The target is a DUF465 domain-containing protein from Adhaeribacter: MDKHAKLKELREHLAAFEEETQENNREVAAICQRMLDGKVYGDEANVISQKNSRLKSLEELKIKKRREIKEVESSLQQPLFKS

The starting binder is a nanobody (VHH) of 126 residues: QVQLQESGGGLVQAGGSLRLSCAASGGRFSAYVVAWFRQAPGKAREFAAGISSSGSETDYEDSVKGRFTISRDNAKNTMYLQMNSLKPEDTAVYYCAADYKVDEDEPLRRIPYAYWGKGTQVTVSS

Here is the predicted structure of the unmutated complex.
Amino acid sequence: MDKHAKLKELREHLAAFEEETQENNREVAAICQRMLDGKVYGDEANVISQKNSRLKSLEELKIKKRREIKEVESSLQQPLFKS
Amino acid sequence: QVQLQESGGGLVQAGGSLRLSCAASGGRFSAYVVAWFRQAPGKAREFAAGISSSGSETDYEDSVKGRFTISRDNAKNTMYLQMNSLKPEDTAVYYCAADYKVDEDEPLRRIPYAYWGKGTQVTVSS
Repeated sequence: MDKHAKLKELREHLAAFEEETQENNREVAAICQRMLDGKVYGDEANVISQKNSRLKSLEELKIKKRREIKEVESSLQQPLFKS
Repeated sequence: QVQLQESGGGLVQAGGSLRLSCAASGGRFSAYVVAWFRQAPGKAREFAAGISSSGSETDYEDSVKGRFTISRDNAKNTMYLQMNSLKPEDTAVYYCAADYKVDEDEPLRRIPYAYWGKGTQVTVSS
């Protein structure tokens, strides 16, 4: 796989991690809003704990993927420009 | 969050074939590794087959290798399991599972999949 195709794949995966992160943050915010509205069902702490655990895993995935992208990007650069 | 829904289960005679489907909604299906697990009555859930996000890597439990074929269509957000030469021992609830691959060297069967469908029953009569 050429390095440009590899970068496209890596960036697609990073975007997936970022989108799931945003979705999880929105869901936590929605749970909090329901609790402020008095719609408490008793499982909110467990659901929030599961989402926070997933958010931590997503953060680790994003950090690793950003390193992989930077490594491939660096391998495409030349030390000196030709004029 | 990705949601997974299996279909295609049913009753089939030994030697017959079934095709299972796993439809995904939410999330970016093309970024997920997806797999089929199965749970026979009274047994632990076990890996049957898995396929990488691009479809370039597959993994099969030894007892299904050569009889089952896993595939995916990322444009349709769907994964498939073609099951041929079915045996009574293949009787189980079949589950679709999805997650991201953390390590490039991690076998697909060892991924601790986070997302699961509700399962579809496959029954193979003798």

The site is helical. It combines a largely acidic stretch, including target Glu12, Glu19, Glu20 and Glu23, with a hydrophobic patch of Ala16, Phe17, Leu58 and Leu61 and the basic residues Arg54 and Lys64. At the start, the binder's CDR1 loop lies along the acidic stretch, while CDR3 reaches the hydrophobic and basic residues.

All structures and effects on binding described here come from computational prediction, not from laboratory measurement. Residues are numbered sequentially along each chain, not by an antibody scheme. Each variant is made from, and compared with, the best design so far, called the baseline, and mutations are always in the binder.

## Variant 1: Lys101Pro + Pro107Glu

Both positions are in CDR3, where Lys101 only grazes target Leu61 and Pro107 has no lasting contact. The variant looks like neither a better nor a worse binder in the prediction, so the starting design remains the baseline. Pro101 grazes the same leucine and Glu107 finds no partner, while binder Val102 loses its packing against Leu61 at no apparent net cost.

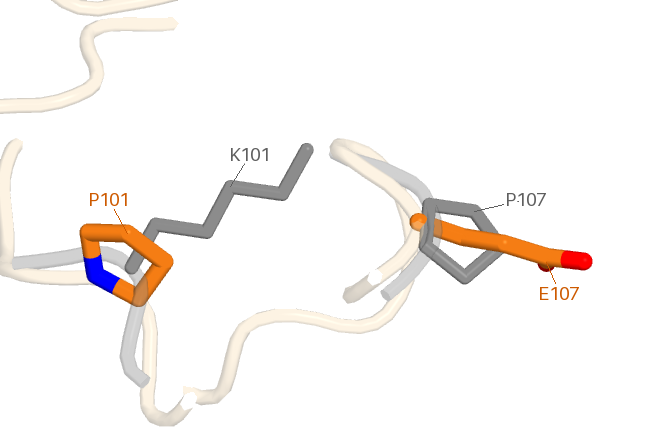
Lys101Pro + Pro107Glu, with old side chains in gray and new ones in orange; target residues, blue in close-ups, are too distant to appear here. Dashes in these pictures mark polar contacts in a single prediction; the description keeps to bonds found in a majority of the models.

## Variant 2: Tyr100Phe + Glu104Asp

In CDR3, Tyr100 rests against target Phe17, Arg54, Leu58 and Leu61 and hydrogen-bonds to Glu20. Binder Glu104 forms a salt bridge with target Lys6 but lies near the like-charged Glu68. Following these mutations, the binder is predicted to bind more tightly, and both are carried forward.

Phe100 covers target Ala16, Phe17, Glu20, Leu58 and Leu61, while Asp104 makes no regular contact and binder Tyr115 lets go of target Arg54. A ring without a hydroxyl may fit the hydrophobic patch better, although relief of repulsion at position 104 could also contribute.

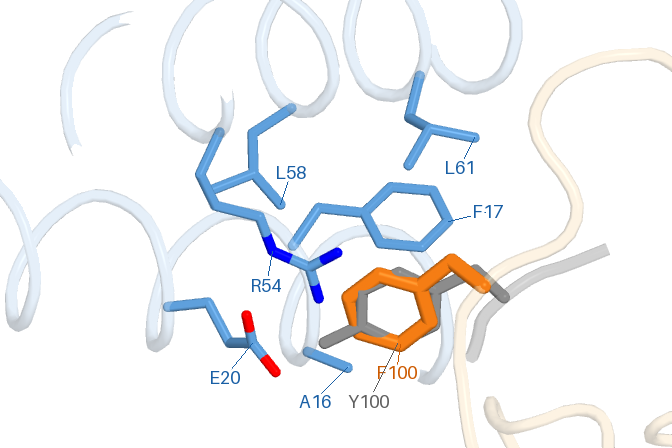
Tyr100Phe among target Ala16, Phe17, Glu20, Arg54, Leu58 and Leu61.

## Variant 3: Ala31Arg + Phe100Tyr

CDR1 Ala31 sits against target His13, and Phe100 covers the hydrophobic patch. Under these mutations, the interface is expected to become much weaker. No reliable bound arrangement emerges, so there are no new contacts to interpret. Arginine may be too large for alanine's place, but the restored hydroxyl is also a suspect.

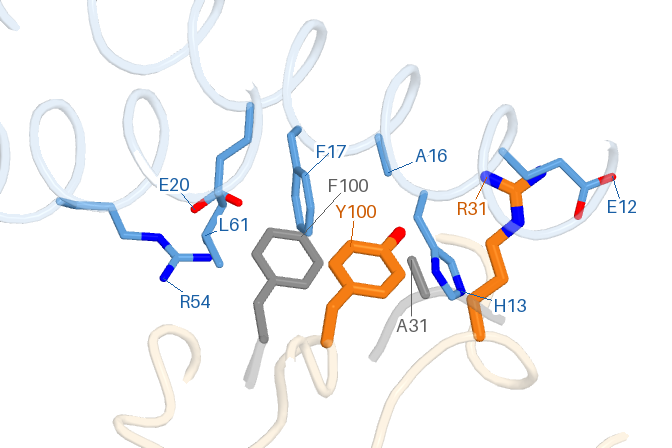
Ala31Arg + Phe100Tyr near target His13, Phe17, Glu20 and Leu61.

## Variant 4: Phe100Leu + Asp103Val

Phe100 lies on the hydrophobic patch, whereas Asp103, also in CDR3, has no consistent partner in this baseline. The modeled complex suggests that the pair greatly loosens binding. The binder's placement becomes uncertain. Leucine keeps the hydrophobicity but lacks the broad, flat ring, a plausible cause that cannot be separated from Asp103Val.

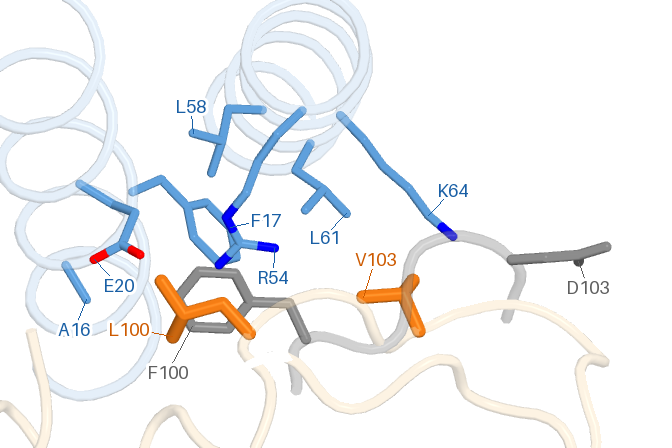
Phe100Leu + Asp103Val near target Phe17, Leu58, Leu61 and Lys64.

## Variant 5: Ser54Tyr + Ala114Leu

Binder Ser54 in CDR2 does not engage the target, and Ala114 in CDR3 only brushes target Arg54. Should both be mutated, recognition of the target is predicted to improve, and this variant becomes the baseline.

Tyr54 now lies against target Glu9 and His13, Leu114 packs against target Arg54, and binder Ser53 gains a hydrogen bond to His13. The larger side chains probably cover surface the small ones could not reach, though the share of each is unknown.

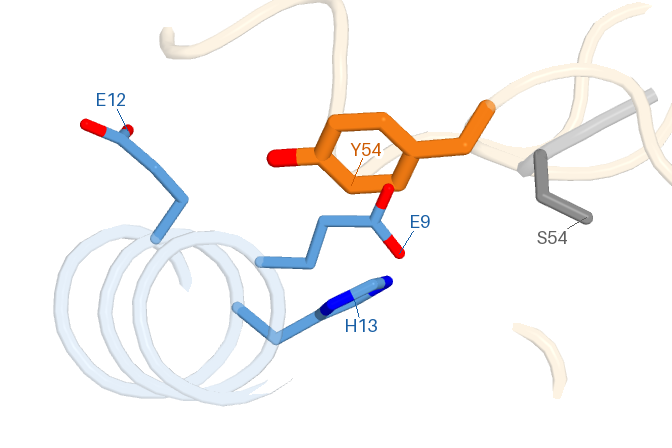
Ser54Tyr beside target Glu9, Glu12 and His13.

## Variant 6: Ala31Val + Phe100Tyr

Ala31 touches target His13, and Phe100 spans the hydrophobic patch and Glu20. When these mutations are modeled, the complex is destabilized. Val31 reaches target Glu12 and Ala16 as well as His13. Tyr100 hydrogen-bonds to target Glu20 but leaves Ala16 and Leu58, and binder Tyr32 loses its own bond to Glu20. Binder Arg28 and Ser53 also lose polar contacts, so the additions seem to displace more useful interactions.

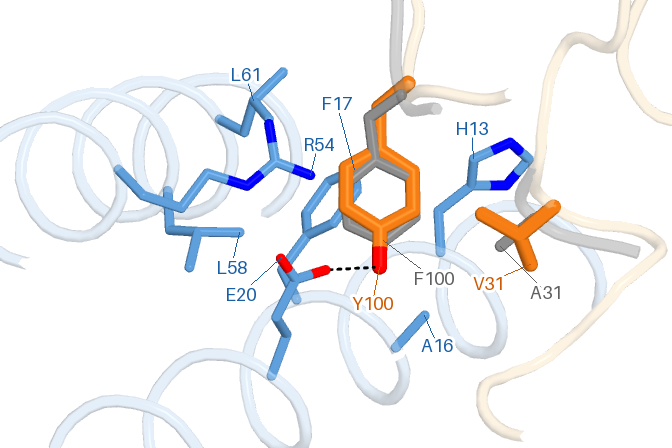
Ala31Val + Phe100Tyr with target His13, Ala16, Phe17, Glu20 and Leu58.

## Variant 7: Tyr54Ser + Lys101Pro + Val102Glu

Tyr54 contacts target Glu9 and His13, while Lys101 skims target Leu61 and Val102 packs against it. As modeled, the variant looks about as good a binder as the baseline, which stays. Ser54 hardly reaches Glu9, Pro101 still skims Leu61, and Glu102 trades packing for a backbone hydrogen bond to target Lys64. These positions may be tolerant, or gains and losses may cancel.

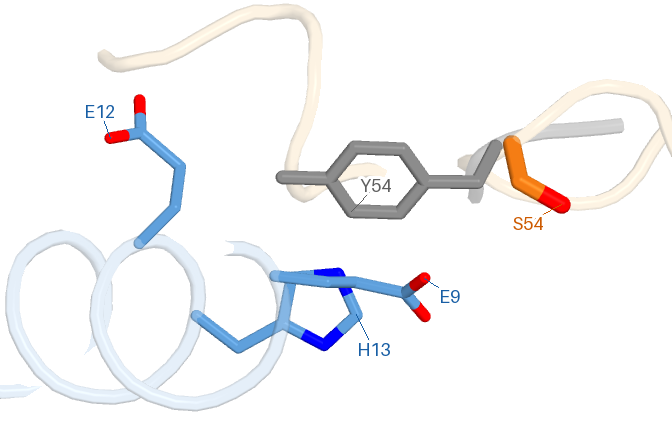
Tyr54Ser beside target Glu9, Glu12 and His13.

## Variant 8: Asp104Tyr + Tyr115Thr

In this baseline, Asp104 forms a salt bridge with target Lys64, and CDR3 Tyr115 both leans on and hydrogen-bonds to target Glu20. Following the mutations, the binder is expected to bind far less tightly. It cannot be placed with confidence. Threonine retains a hydroxyl but is probably too short to deliver it to Glu20, and the charge that paired with Lys64 is gone too.

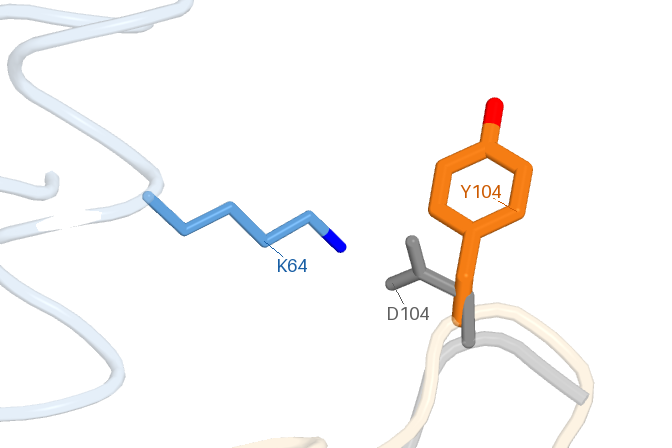
Asp104Tyr near target Lys64, overlaid on the baseline pose.

## Variant 9: Tyr32Phe + Tyr115Phe

Tyr32 in CDR1 and Tyr115 in CDR3 each hydrogen-bond to target Glu20. Under these mutations, the predicted interface becomes much weaker. Phe115 still rests on Glu20, but Phe32 has no stable contact. Since only the hydroxyls are removed, this is good evidence that hydrogen bonding to the carboxylate matters, although it does not show which donor matters more.

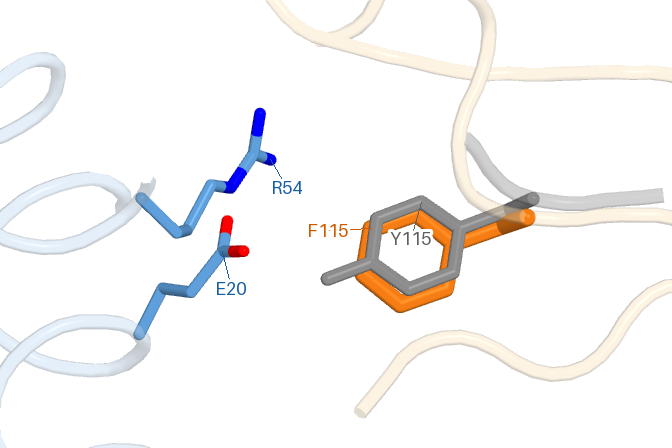
Tyr115Phe with target Glu20 and Arg54.

## Variant 10: Tyr32His + Tyr54Asp + Tyr115Phe

Tyr32 and Tyr115 bond to target Glu20, and Tyr54 lies on target Glu9 and His13. The modeled complex suggests that this combination loosens binding. His32 and Asp54 make no persistent contact, and Phe115 keeps only its packing. Lost hydrogen bonding to Glu20 is again the likely reason: histidine can donate, but seems not to reach from position 32.

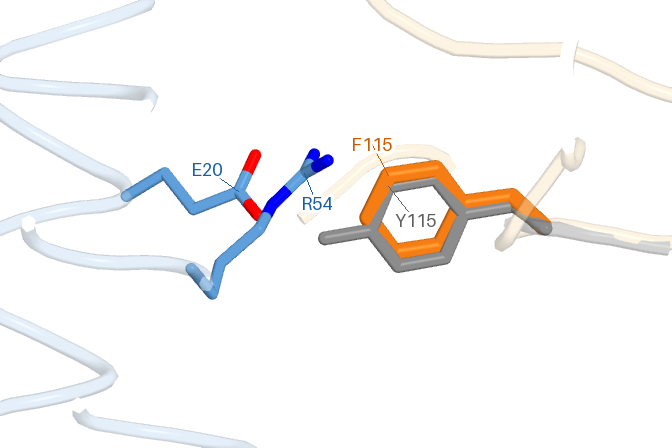
Tyr115Phe beside target Glu20 and Arg54.

## Variant 11: Ala31Lys + Tyr32Phe + Asp104Asn

Ala31 meets target His13, Tyr32 bonds to target Glu20, and Asp104 pairs with target Lys64. Should all three be mutated, recognition is predicted to deteriorate sharply. No dependable binding mode is found. Crowding at 31, the missing hydroxyl at 32 and the neutralized charge at 104 could each contribute.

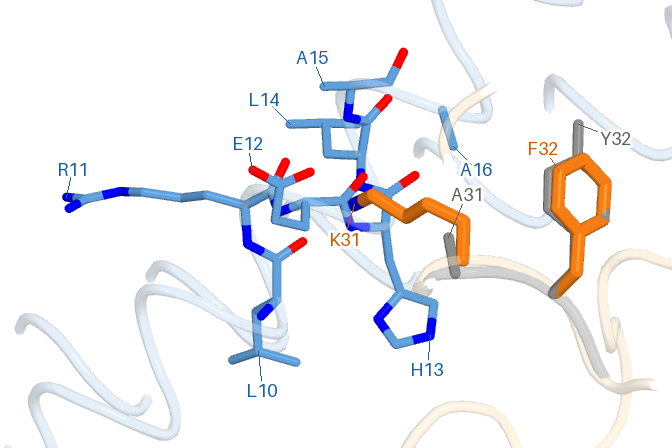
Ala31Lys + Tyr32Phe near target Glu12, His13 and Ala16, overlaid on the baseline pose.

## Variant 12: Arg28Asn + Lys101Glu + Tyr115Trp

CDR1 Arg28 forms salt bridges with target Glu12 and Glu19 and lies across Ala15 and Ala16. Binder Lys101 grazes target Leu61, and Tyr115 bonds to target Glu20. When the mutations are modeled, the complex is strongly destabilized. Its geometry is unresolved, but a more negative binder plausibly suits this acidic surface poorly, and tryptophan may not reproduce tyrosine's hydrogen bond.

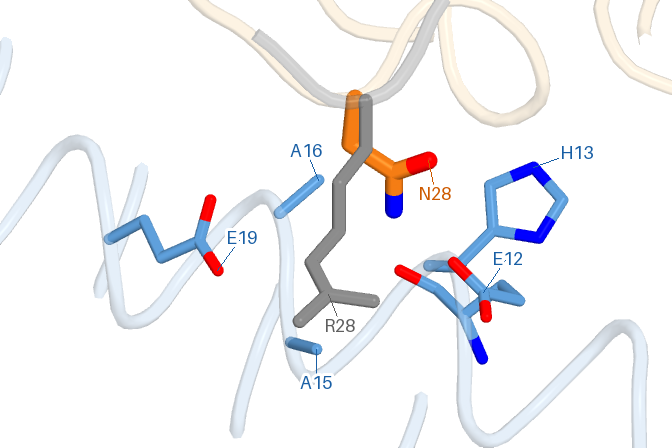
Arg28Asn near target Glu12, Ala15, Ala16 and Glu19, overlaid on the baseline pose.

## Variant 13: Tyr54Ser + Phe100Tyr

Tyr54 rests on target Glu9 and His13, and Phe100 on the hydrophobic patch. The variant looks like a far worse binder in the prediction. Ser54 scarcely meets Glu9, while Tyr100 leaves target Ala16 and bonds to Glu20 as binder Tyr32 loses that bond, echoing variant 6. Tyr54Ser is tolerated in variant 7, so suspicion falls mainly on Tyr100. Simple competition for Glu20 cannot be the whole explanation, because both tyrosines bond to it in the starting design.

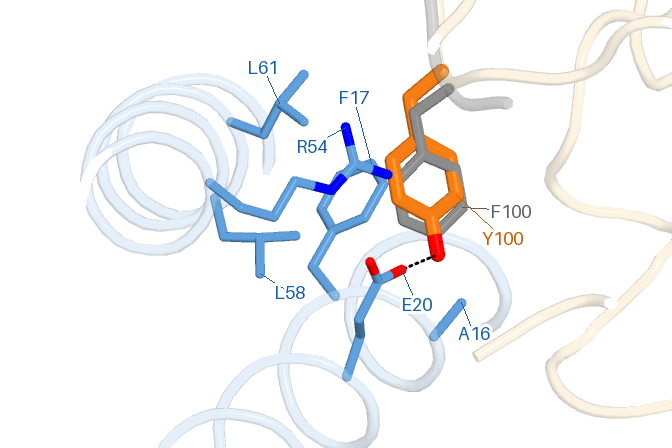
Phe100Tyr among target Ala16, Phe17, Glu20, Arg54, Leu58 and Leu61.

## Variant 14: Asp99Glu + Asp104Tyr

These CDR3 aspartates form salt bridges, Asp99 with target Arg54 and Asp104 with target Lys64. Following the mutations, the binder is predicted to bind less tightly. Glu99 keeps its bridge, while Tyr104 instead packs against and hydrogen-bonds to target Glu68. That exchange may not repay the lost charge pair, or the longer side chain at 99 may strain the loop.

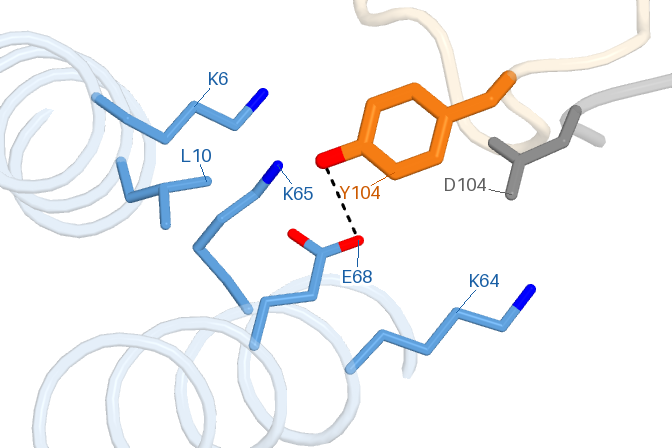
Asp104Tyr with target Lys6, Leu10, Lys64, Lys65 and Glu68.

## Variant 15: Tyr54Asp + Val102Pro + Tyr115His

Tyr54 contacts target Glu9 and His13, Val102 contacts target Leu61, and Tyr115 packs against and bonds to target Glu20. Under these mutations, the interface is predicted to become stronger, and all three enter the baseline.

His115 preserves the hydrogen bond to Glu20, but Pro102 only brushes target Leu61 and Lys64, and Asp54 sits near the like charge of Glu9. These contacts do not explain the gain. Proline might stiffen CDR3 in a useful shape, or histidine might be a better-fitting donor.

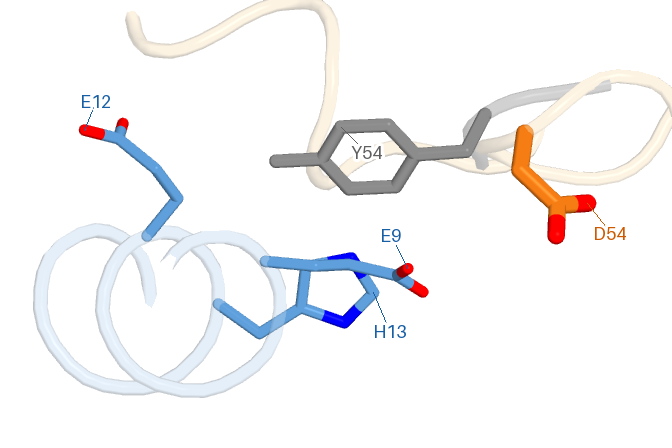
Tyr54Asp beside target Glu9, Glu12 and His13.

## Variant 16: Ala31Val + Pro102Ile + His115Tyr

Ala31 sits on target His13, Pro102 lightly touches target Leu61 and Lys64, and His115 bonds to target Glu20. The modeled complex suggests that these mutations loosen binding greatly. Yet each adds packing on the target: Val31 against Ala16, Ile102 against Leu61, and Tyr115 against Glu20 with the hydrogen bond intact. The contacts offer no clear reason for the loss.

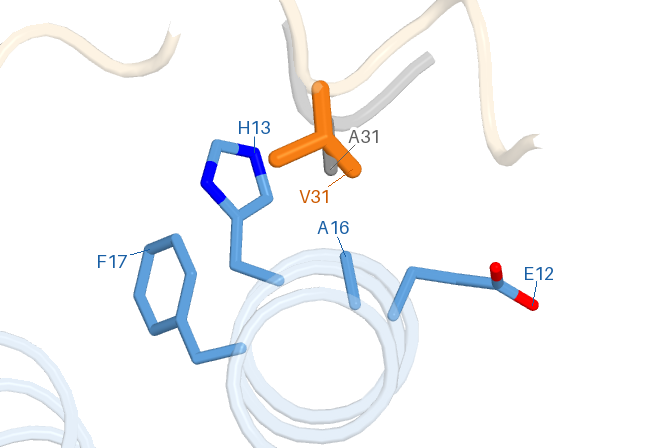
Ala31Val with target Glu12, His13, Ala16 and Phe17.

## Variant 17: Lys101Tyr + His115Tyr

Lys101 is at the edge of target Leu61, and His115 bonds to target Glu20. Should both become tyrosine, recognition is expected to deteriorate severely. Tyr101 remains marginal, and Tyr115 both bonds to and packs against Glu20. Nothing here accounts for the drop, although His115Tyr is shared with variant 16.

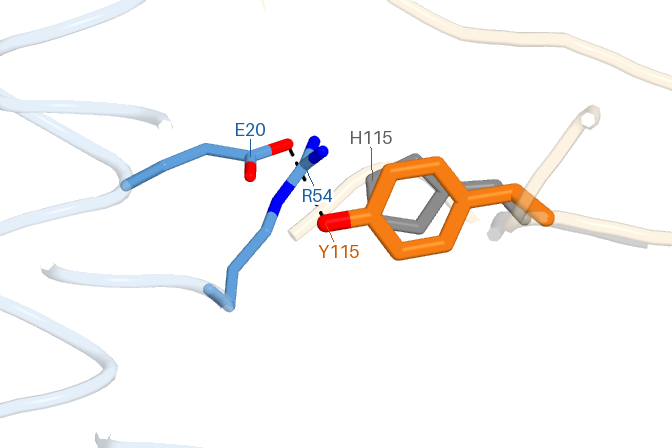
His115Tyr with target Glu20 and Arg54.

## Variant 18: Leu114Asn + His115Tyr

Leu114 lies against target Arg54, next to the bond from His115 to target Glu20. When this pair is modeled, the complex is destabilized. Asn114 hardly reaches Arg54, while Tyr115 holds Glu20. Lost packing is a plausible cause, but the recurring losses with His115Tyr also suggest that this baseline prefers histidine.

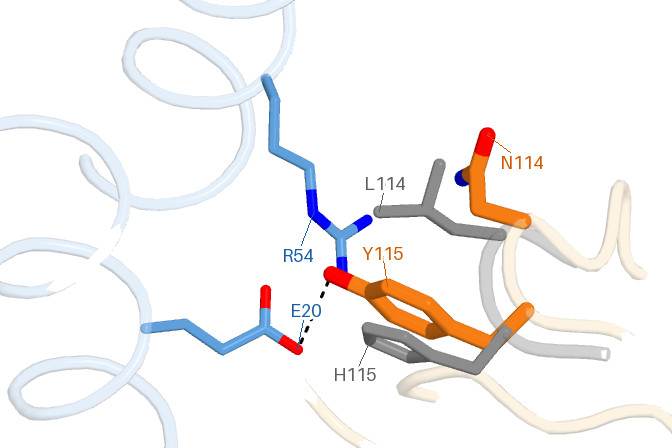
Leu114Asn + His115Tyr with target Glu20 and Arg54.

## Variant 19: Ala31Lys + Phe100Tyr

Ala31 touches target His13, and Phe100 occupies the hydrophobic patch. The variant looks like a much worse binder than the baseline in the prediction. As in variant 3, it has no trustworthy bound position. A long basic side chain may crowd His13, though its effect cannot be separated from that of Tyr100.

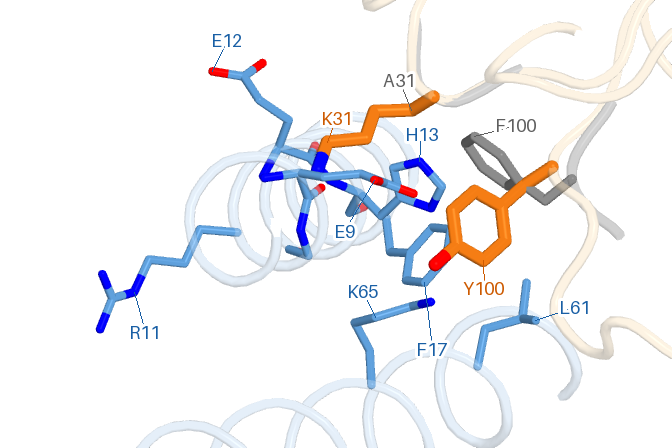
Ala31Lys + Phe100Tyr near target Glu12, His13, Phe17 and Leu61, overlaid on the baseline pose.

## What the target favors

The best design is variant 15, which is predicted to bind far better than the start and has a confidently modeled interface. It carries Ser54Asp + Tyr100Phe + Val102Pro + Glu104Asp + Ala114Leu + Tyr115His.

Its sequence is: QVQLQESGGGLVQAGGSLRLSCAASGGRFSAYVVAWFRQAPGKAREFAAGISSDGSETDYEDSVKGRFTISRDNAKNTMYLQMNSLKPEDTAVYYCAADFKPDDDEPLRRIPYLHWGKGTQVTVSS

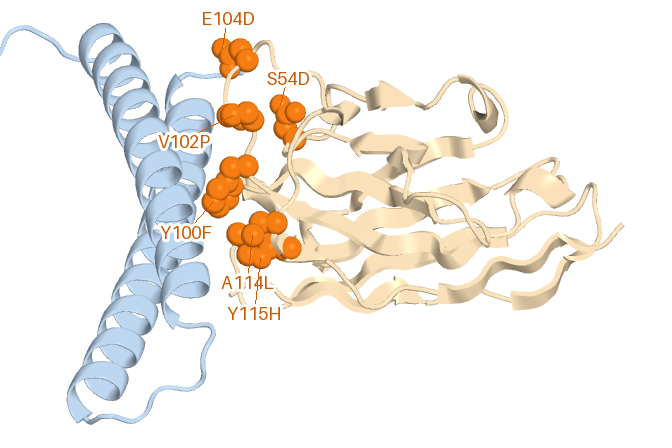
The final complex, with the target in pale blue, the binder in pale orange and side chains that differ from the start as orange spheres.

The predictions favor phenylalanine at binder position 100, over target Ala16, Phe17, Leu58 and Leu61, together with hydrogen-bond donors that reach target Glu20: tyrosine at 32 and, in the final setting, histidine at 115. Around this core, binder Arg28 pairs with target Glu12 and Glu19, a small Ala31 fits against target His13, and binder Asp99 and Leu114 meet target Arg54 with charge and packing. Binder positions 54, 101 and 102 appear more adaptable, with less clear preferences.

The predictions disfavor larger residues at 31, tyrosine or leucine at 100, and removal of the donors to Glu20. Every variant combines mutations, so these preferences remain inferences. Extra packing alone does not reliably help, and the favored designs are those that keep the aromatic core and its neighboring hydrogen bonds intact.